Student: The target is the bacillithiol system redox-active protein YtxJ from Bacteroidota.

Target sequence: MNTTPLEKQDQLEEIKSAQGYSVIFKHNTTCPISKNRRANFEKNVELLPQGTAIYFLDLLSYREISDAIATSFDVKHESPQLLLIKDGACTFHQSLYDISAEDTAGAIRSN

Starting nanobody sequence: QVQLQESGGGLVQAGGSLRLSCAASGNIDIGGYRGWYRQAPGKEREFVAAIFGGDITDYADSVKGRFTISRDNAKNTVYLQMNSLKPEDTAVYYCASEDLRYWGQGTQVTVSS

Here is the predicted structure of the unmutated complex.
């Protein structure tokens, strides 16, 4: 399962226009809860269906993209935060200790 | 505009305690993210503690059990209670909001041996 850094606005446009599922994981690189949740998620990415695109956003380095995500998908920013995107819309999101690769996989299968 | 103002810093002997305050004003999410960071001379600014929505808290390993973050939403103020202070805690302490979008000017904490 390949993961991609989300560092450019055109990648966000690719996510918005994609027909398949995309996961956006926003994290604060200086904060232990974000580090812990990212590590746990990466460890379990194999639970996600094949073909799921996975993006990690360092929100401190790419704040404009983080802001664009909140407005584009109408989800209040939190950190860390996972958003599941399909057909230009956020269909599932979790934050802080609630973030779970298993729950995300379940959300993909039930949609 | 968001403004953050730290206070409560000073000089204290090792083993002592200080309580820092961070008062916020302006268009800020009162119940939202607030963090404390610190920077010693010649070192990078490092995470100390944070409080999130729902009063979920997080701490650097180096301060767990000694420092406590709390807030009073009626006063739009966040506190850092620092106990069992060590010389290694000497730094300028900064308050931040909105995942580090806004920063205060800092307050000096000096812990003498």
């Amino acid at each position: 399962m390949n993961t991609t850094p989300l560092e450019k606005q055109d990648q966000l446009e690719e996510i918005k226009s994609a027909q398949g599922y995309s996961v956006i994981f926003k994290h604060n690189t200086t904060c232990p809860i974000s580090k812990n949740r990212r590590a746990n998620f990466e460890k379990n990415v194999e639970l996600l269906p094949q073909g799921t695109a996975i993006y990690f956003l360092d929100l401190l380095s790419y704040r404009e993209i983080s802001d664009a995500i909140a407005t584009s998908f109408d989800v209040k920013h939190e950190s860390p935060q996972l958003l599941l995107i399909k057909d230009g819309a956020c269909t599932f999101h979790q934050s802080l200790y609630d973030i779970s690769a298993e729950d995300t996989a379940g959300a993909i299968r039930s949609n | 505009q968001v403004q953050l103002q730290e206070s409560g810093g000073g000089l204290v002997q090792a083993g002592g305690s200080l309580r820092l305050s961070c008062a916020a004003s302006g268009n800020i999410d009162i119940g939202g993210y607030r963090g404390w960071y610190r920077q010693a001379p010649g070192k990078e600014r490092e995470f100390v503690a944070a409080i999130f929505g729902g009063d979920i808290t997080d701490y650097a390993d180096s301060v767990k059990g000694r420092f406590t973050i709390s807030r009073d939403n009626a006063k739009n103020t966040v506190y850092l209670q620092m106990n069992s202070l060590k010389p290694e805690d000497t730094a300028v302490y900064y308050c931040a909001s909105e995942d580090l979008r806004y920063w205060g000017q800092g307050t000096q904490v000096t812990v003498s041996s």

Structures and outcomes alike are computer predictions, with no lab measurement behind them.

What does Asp58Arg do in the binder's CDR2?

Tutor: Asp58 rests against the target's Pro32 and Ile33 and hydrogen-bonds to the Ile33 backbone. The candidate underperforms the starting sequence badly in silico. No reliable binding pose emerges, probably because long, positive arginine cannot replace a short carboxylate at that backbone.

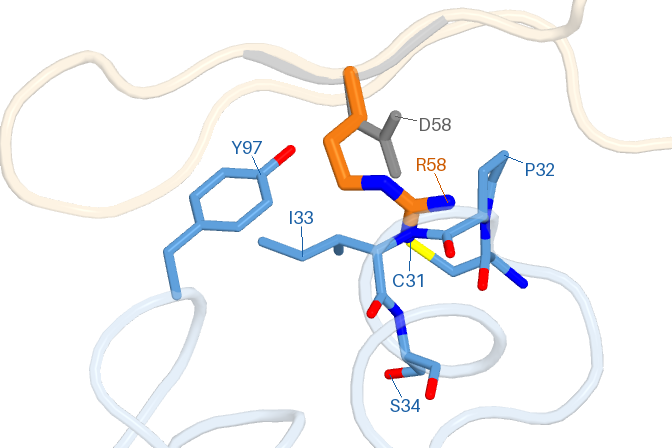
Asp58Arg is overlaid on the earlier pose, with the old side chain gray, the new one orange, and target residues including Pro32 and Ile33 blue. These views use one predicted model apiece and draw its polar contacts as dashes; the text goes by what most predictions agree on, which may be fewer bonds.

Student: What about Phe52Ala, in the same loop?

Tutor: Phe52 lies against the target's Ile33 and Leu96. Alanine underperforms by a wide margin. The binder has no dependable placement, suggesting that a methyl group covers too little of this hydrophobic patch.

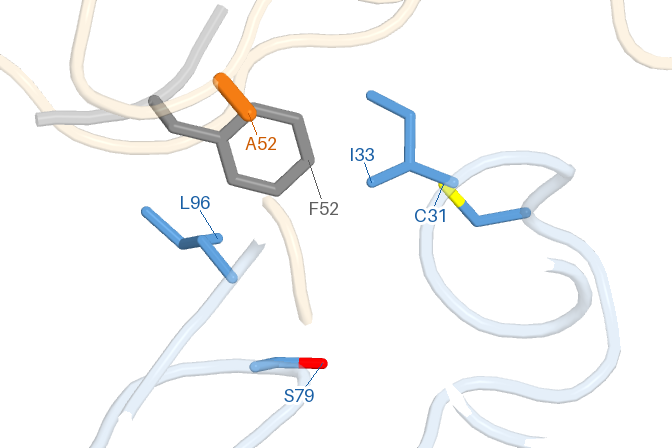
Phe52Ala is shown with target residues Cys31, Ile33, Ser79 and Leu96.

Student: And Tyr33Asn, in CDR1?

Tutor: The binder's Tyr33 only grazes the target's Asn28. This candidate falls far behind, with no convincing pose. So faint a contact does not explain the loss.

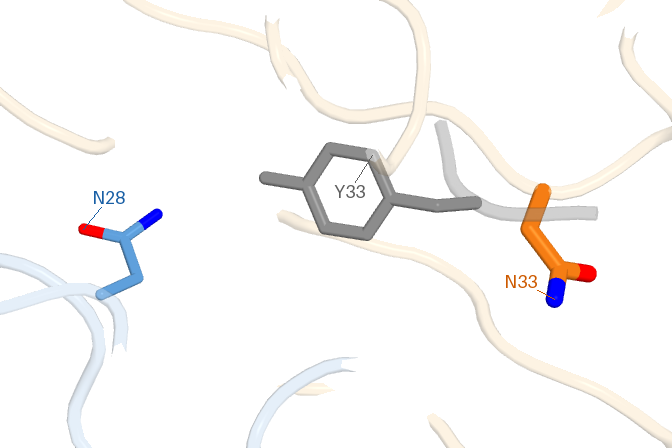
Tyr33Asn is shown beside the target's Asn28.

Student: How does Arg101Ser fare in CDR3?

Tutor: Arg101 forms a salt bridge with the target's Asp67 and leans on its Arg63, despite their shared charge. Serine greatly underperforms. The complex becomes uncertain, plausibly because the salt bridge and packing are gone.

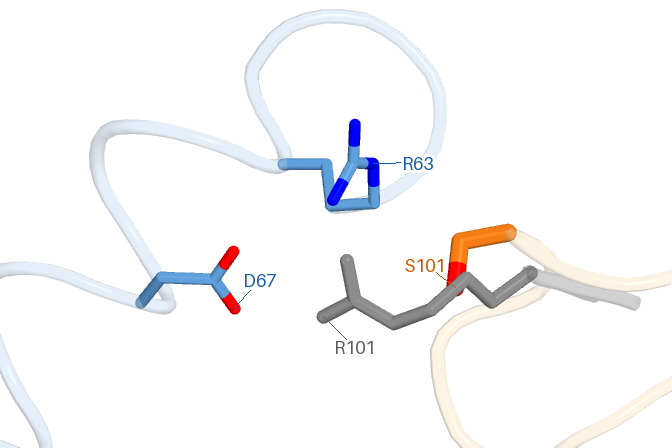
Arg101Ser is shown with the target's Arg63 and Asp67.

Student: And Arg101Gly, replacing that same partner of Arg63 and Asp67?

Tutor: It also does far worse and finds no settled pose. Both results suggest that these helical target residues favor a long, positive side chain.

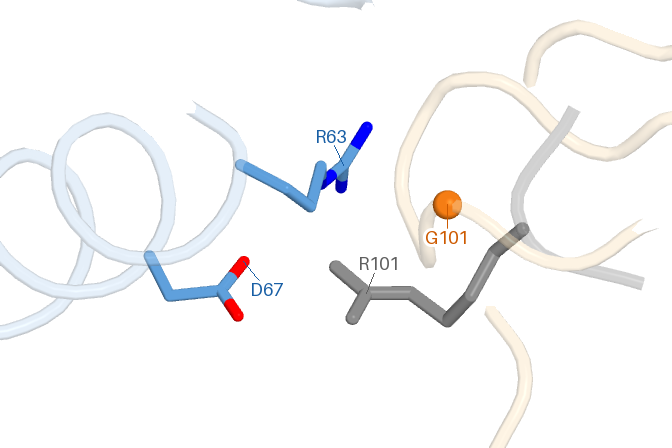
Arg101Gly appears beside the target's Arg63 and Asp67.

Student: What does Phe52His do to the ring contact with the target's Ile33 and Leu96?

Tutor: It outperforms the start in silico and becomes the parent sequence, on which further candidates are built and judged. His52 keeps Leu96 but leaves Ile33. The binder's Glu98 and Asp99 gain packing against the target's His77, while losing hydrogen bonds to its Arg63 and Ser79, respectively. A smaller, polar ring may let the binder seat differently.

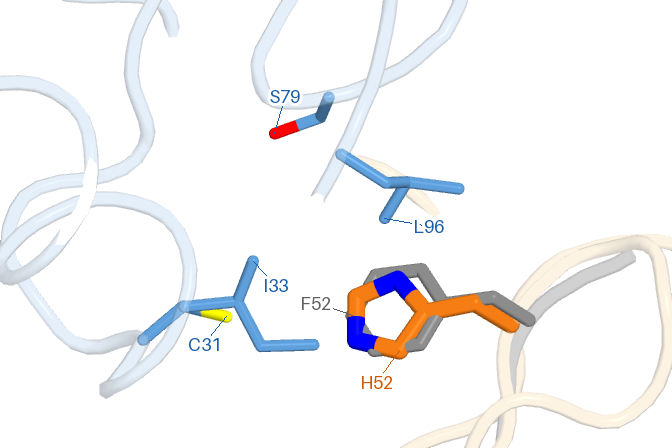
Phe52His is shown with target residues including Ile33 and Leu96.

Student: What about its neighbor, Gly53Arg?

Tutor: Gly53 scarcely reaches the target's Leu96. Arginine outperforms the parent sequence and is carried forward. It makes a salt bridge with the target's Glu78, which probably outweighs repulsion from the target's nearby Lys76.

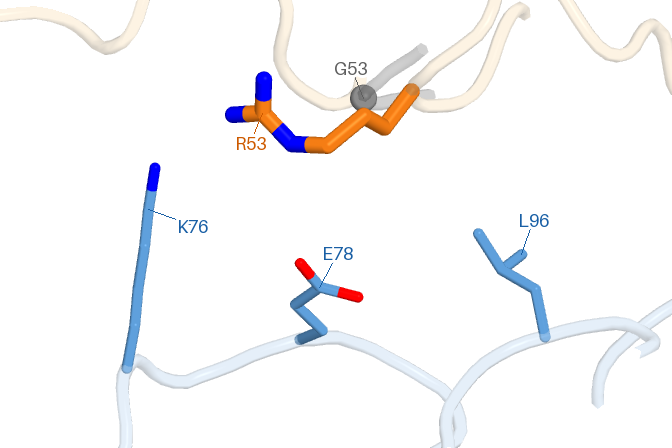
Gly53Arg is shown with the target's Lys76, Glu78 and Leu96.

Student: And Ile56Met, also in CDR2?

Tutor: Ile56 sits against the target's Tyr97. The candidate underperforms heavily. Methionine keeps Tyr97 and adds the target's Ile33, so contacts alone do not explain it. Perhaps a stiffer, branched side chain fits better.

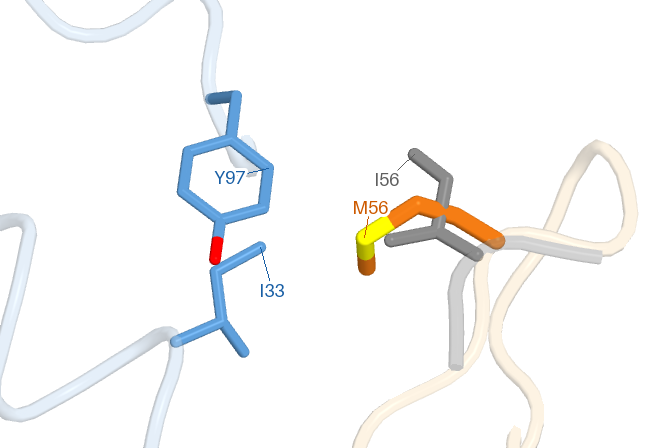
Ile56Met appears with the target's Ile33 and Tyr97.

Student: His52 touches the target's Leu96. What happens with His52Ile?

Tutor: The result is far below the parent sequence. Isoleucine still touches Leu96, but the binder's Arg101 loses its packing against the target's Arg63. Hydrophobic contact alone seems insufficient at position 52.

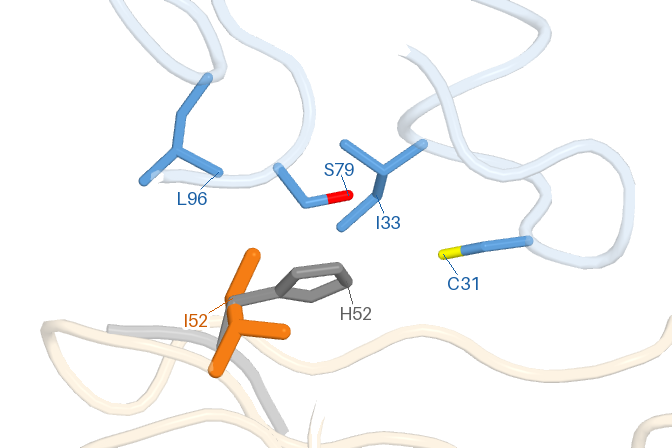
His52Ile is shown with target residues including Ile33 and Leu96.

Student: And His52Tyr, putting another ring against Leu96?

Tutor: It too underperforms greatly. Tyrosine touches both Ile33 and Leu96, and the hydrogen bonds lost with Phe52His return. Those gains do not explain the drop, though histidine's compact ring may fit better than either larger one.

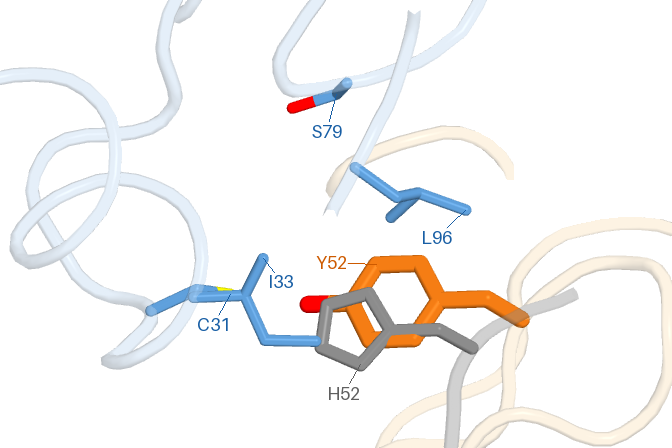
His52Tyr appears with target residues including Ile33 and Leu96.

Student: What does Glu98Asp do in CDR3?

Tutor: Glu98 lies against the target's His77. The candidate performs about level with the parent sequence, which stays unchanged. Asp98 trades that contact for a backbone hydrogen bond with the target's Arg63. Among other shifts, the binder's Ile56 gains the target's Leu96, while framework Phe47 loses the target's Cys31. The changes may cancel.

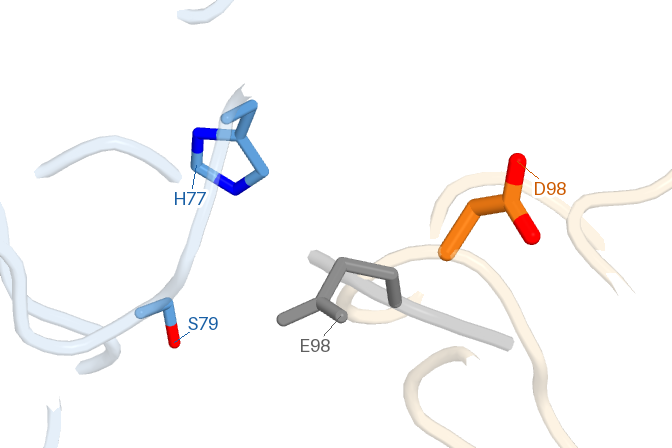
Glu98Asp is shown with the target's His77 and Ser79.

Student: How about Tyr59Met, in CDR2?

Tutor: The binder's Tyr59 just brushes the target's Pro32. The substitution makes little difference and is not kept. Methionine is equally peripheral, which probably explains why.

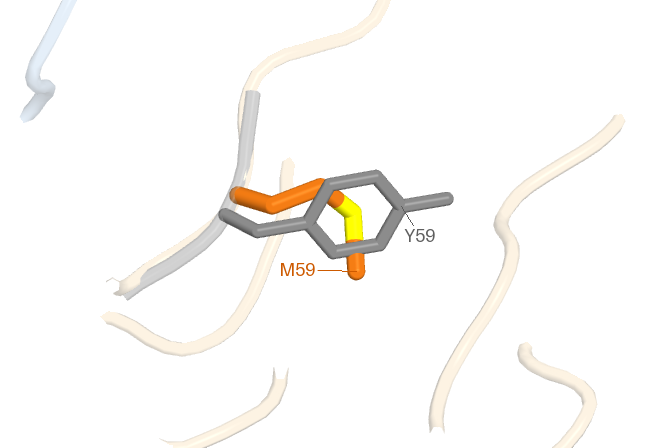
Tyr59Met is shown with no target residue close enough to draw.

Student: And Ile56Gln, at the contact with the target's Tyr97?

Tutor: It underperforms sharply in silico. Glutamine shifts to the target's Leu96. The binder's Asp58 gains a hydrogen bond to Tyr97, while framework Tyr37 stops packing against the target's Thr30. Like methionine, glutamine may lack the compact, branched shape this spot favors.

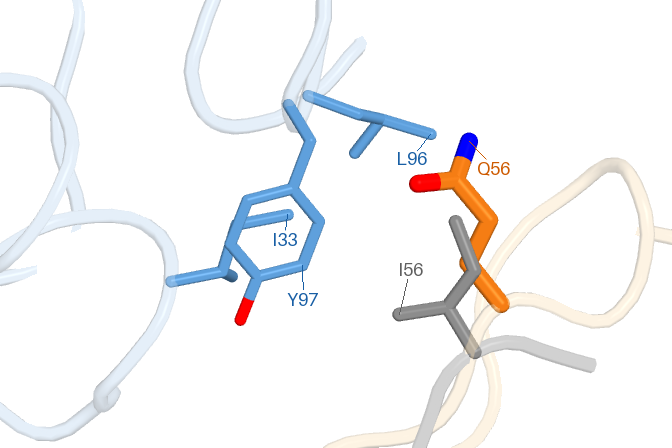
Ile56Gln appears with the target's Ile33, Leu96 and Tyr97.

Student: What if Tyr59Asp puts a charge at the glancing contact with the target's Pro32?

Tutor: It roughly ties with the parent sequence, so tyrosine stays. Aspartate also hardly meets Pro32, suggesting that this position contributes little.

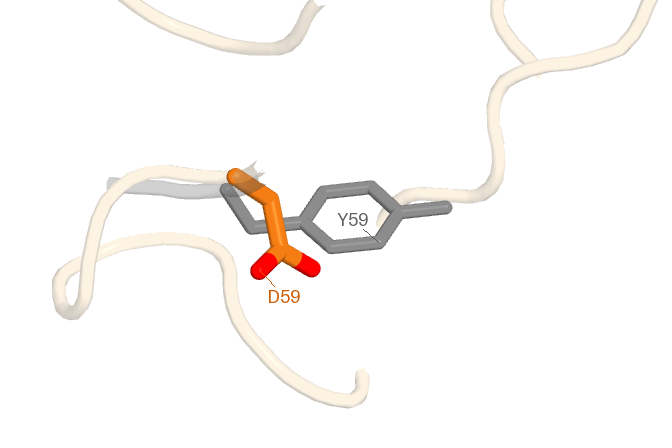
Tyr59Asp is shown without target residues, as none is near enough.

Student: What about Leu100Gln, in CDR3?

Tutor: Leu100 rests on the target's Leu60. This candidate outperforms the parent sequence and takes its place. Glutamine keeps that contact and hydrogen-bonds to the target's Asn28 and Thr30, so its amide probably satisfies polar groups that leucine cannot. Elsewhere, the binder's Tyr33, Arg53 and Glu98 gain contacts with the target's Cys31, Glu78 and Arg63, respectively, while Asp99 loses packing against the target's His77.

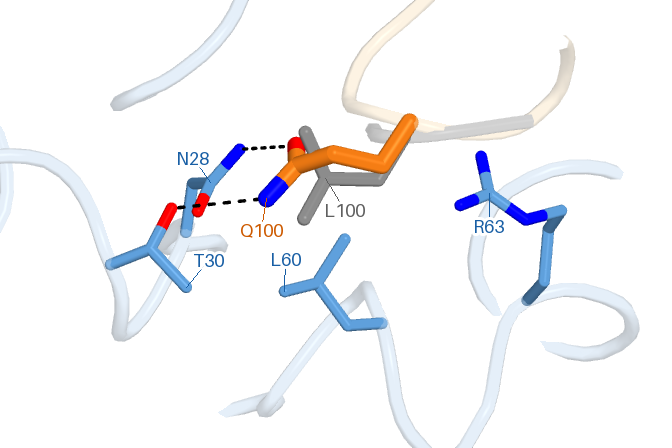
Leu100Gln is shown with the target's Asn28, Thr30, Leu60 and Arg63.

Student: And Asp58Lys, where aspartate meets the target's Pro32 and Ile33?

Tutor: Lysine falls far short, leaving no trustworthy pose. Like arginine, it cannot accept a hydrogen bond from a backbone amide, which is the likely problem.

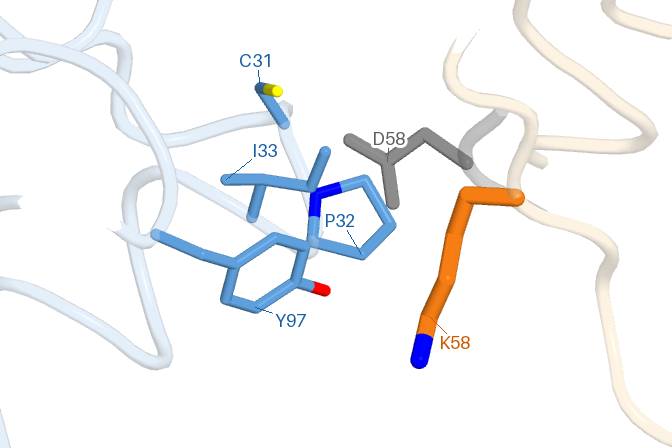
Asp58Lys appears with target residues including Pro32 and Ile33.

Student: How does Asp99Glu fare in CDR3?

Tutor: Asp99 hydrogen-bonds to the target's Asn28, His77 and Ser79, touches its Leu59, and has a backbone hydrogen bond with its Arg63. The candidate underperforms, though not drastically. Glutamate keeps most contacts but loses the hydrogen bonds to Asn28 and Ser79. Its extra length probably misplaces the carboxylate.

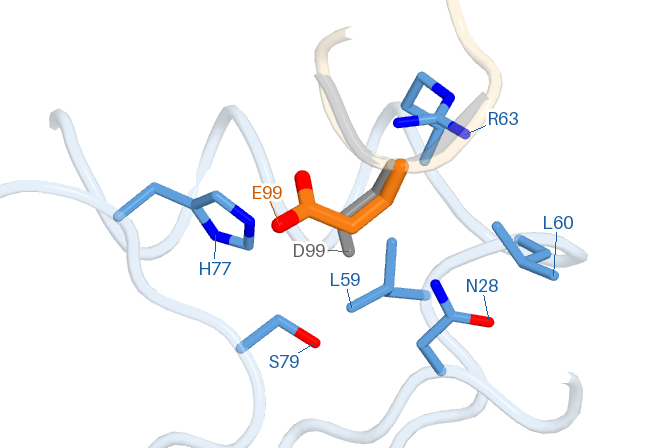
Asp99Glu is shown with target residues including Asn28, His77 and Ser79.

Student: What does Asp58Trp do at the contact with the target's Pro32 and Ile33?

Tutor: It underperforms severely, and no credible complex is predicted. Tryptophan is neutral, so positive charge cannot explain every loss here. Added bulk and the missing hydrogen bond are likelier common causes.

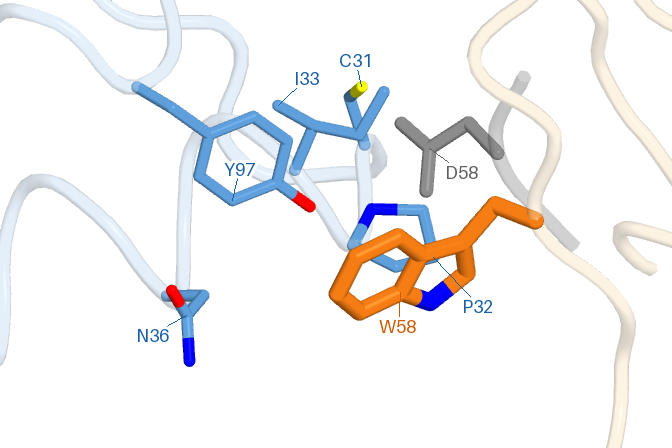
Asp58Trp is shown with target residues including Pro32, Ile33 and Asn36.

Student: And Ile56Val?

Tutor: In the current parent sequence, Ile56 touches the target's Leu96 and Tyr97. Valine performs about equally and is not adopted. It keeps only Tyr97, suggesting that a branched hydrophobic side chain against that ring is enough.

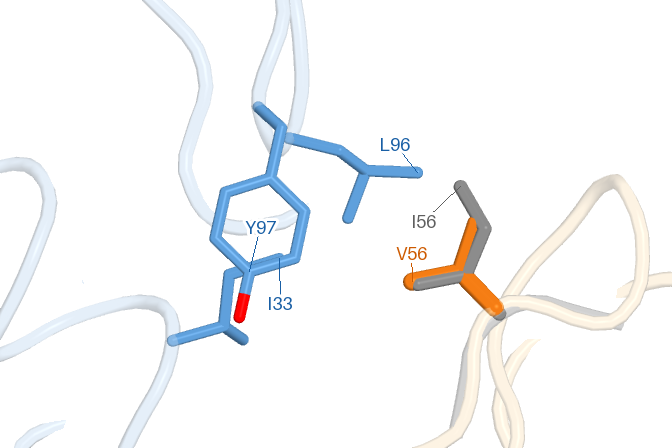
Ile56Val appears with the target's Ile33, Leu96 and Tyr97.

Student: Which design is best overall?

Tutor: The one carrying Phe52His, Gly53Arg and Leu100Gln. It far outperforms the start in silico, and its interface is predicted with confidence.

Final sequence: QVQLQESGGGLVQAGGSLRLSCAASGNIDIGGYRGWYRQAPGKEREFVAAIHRGDITDYADSVKGRFTISRDNAKNTVYLQMNSLKPEDTAVYYCASEDQRYWGQGTQVTVSS

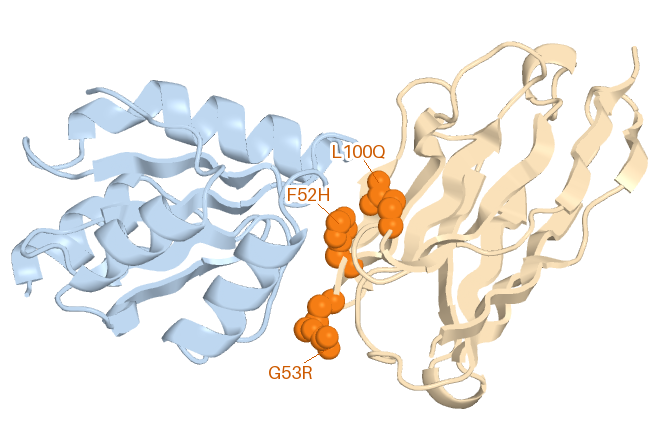
The final complex has the target in pale blue and the binder in pale orange, with side chains that differ from the start as orange spheres.

Student: So what does this target want from a binder?

Tutor: In CDR2, the predictions favor histidine at 52 against the target's Leu96, arginine at 53 pairing with its Glu78, isoleucine or valine at 56 on its Tyr97, and aspartate at 58 by its Ile33 backbone. In CDR3, they favor short, acidic Asp99 among the target's Asn28, His77 and Ser79, the amide of Gln100 reaching its Asn28 and Thr30, and positive Arg101 by its Asp67.

They also favor keeping the binder's Tyr33. Its Asp29, Tyr37 and Phe47 contact the target too, but are untested. Binder position 59 tolerates both replacements tried, and 98 accepts either acid.

The changes to avoid are bulky or positive residues at 58, flexible unbranched ones at 56, tiny ones at 52 or 101, a longer acid at 99, and isoleucine or tyrosine in place of His52.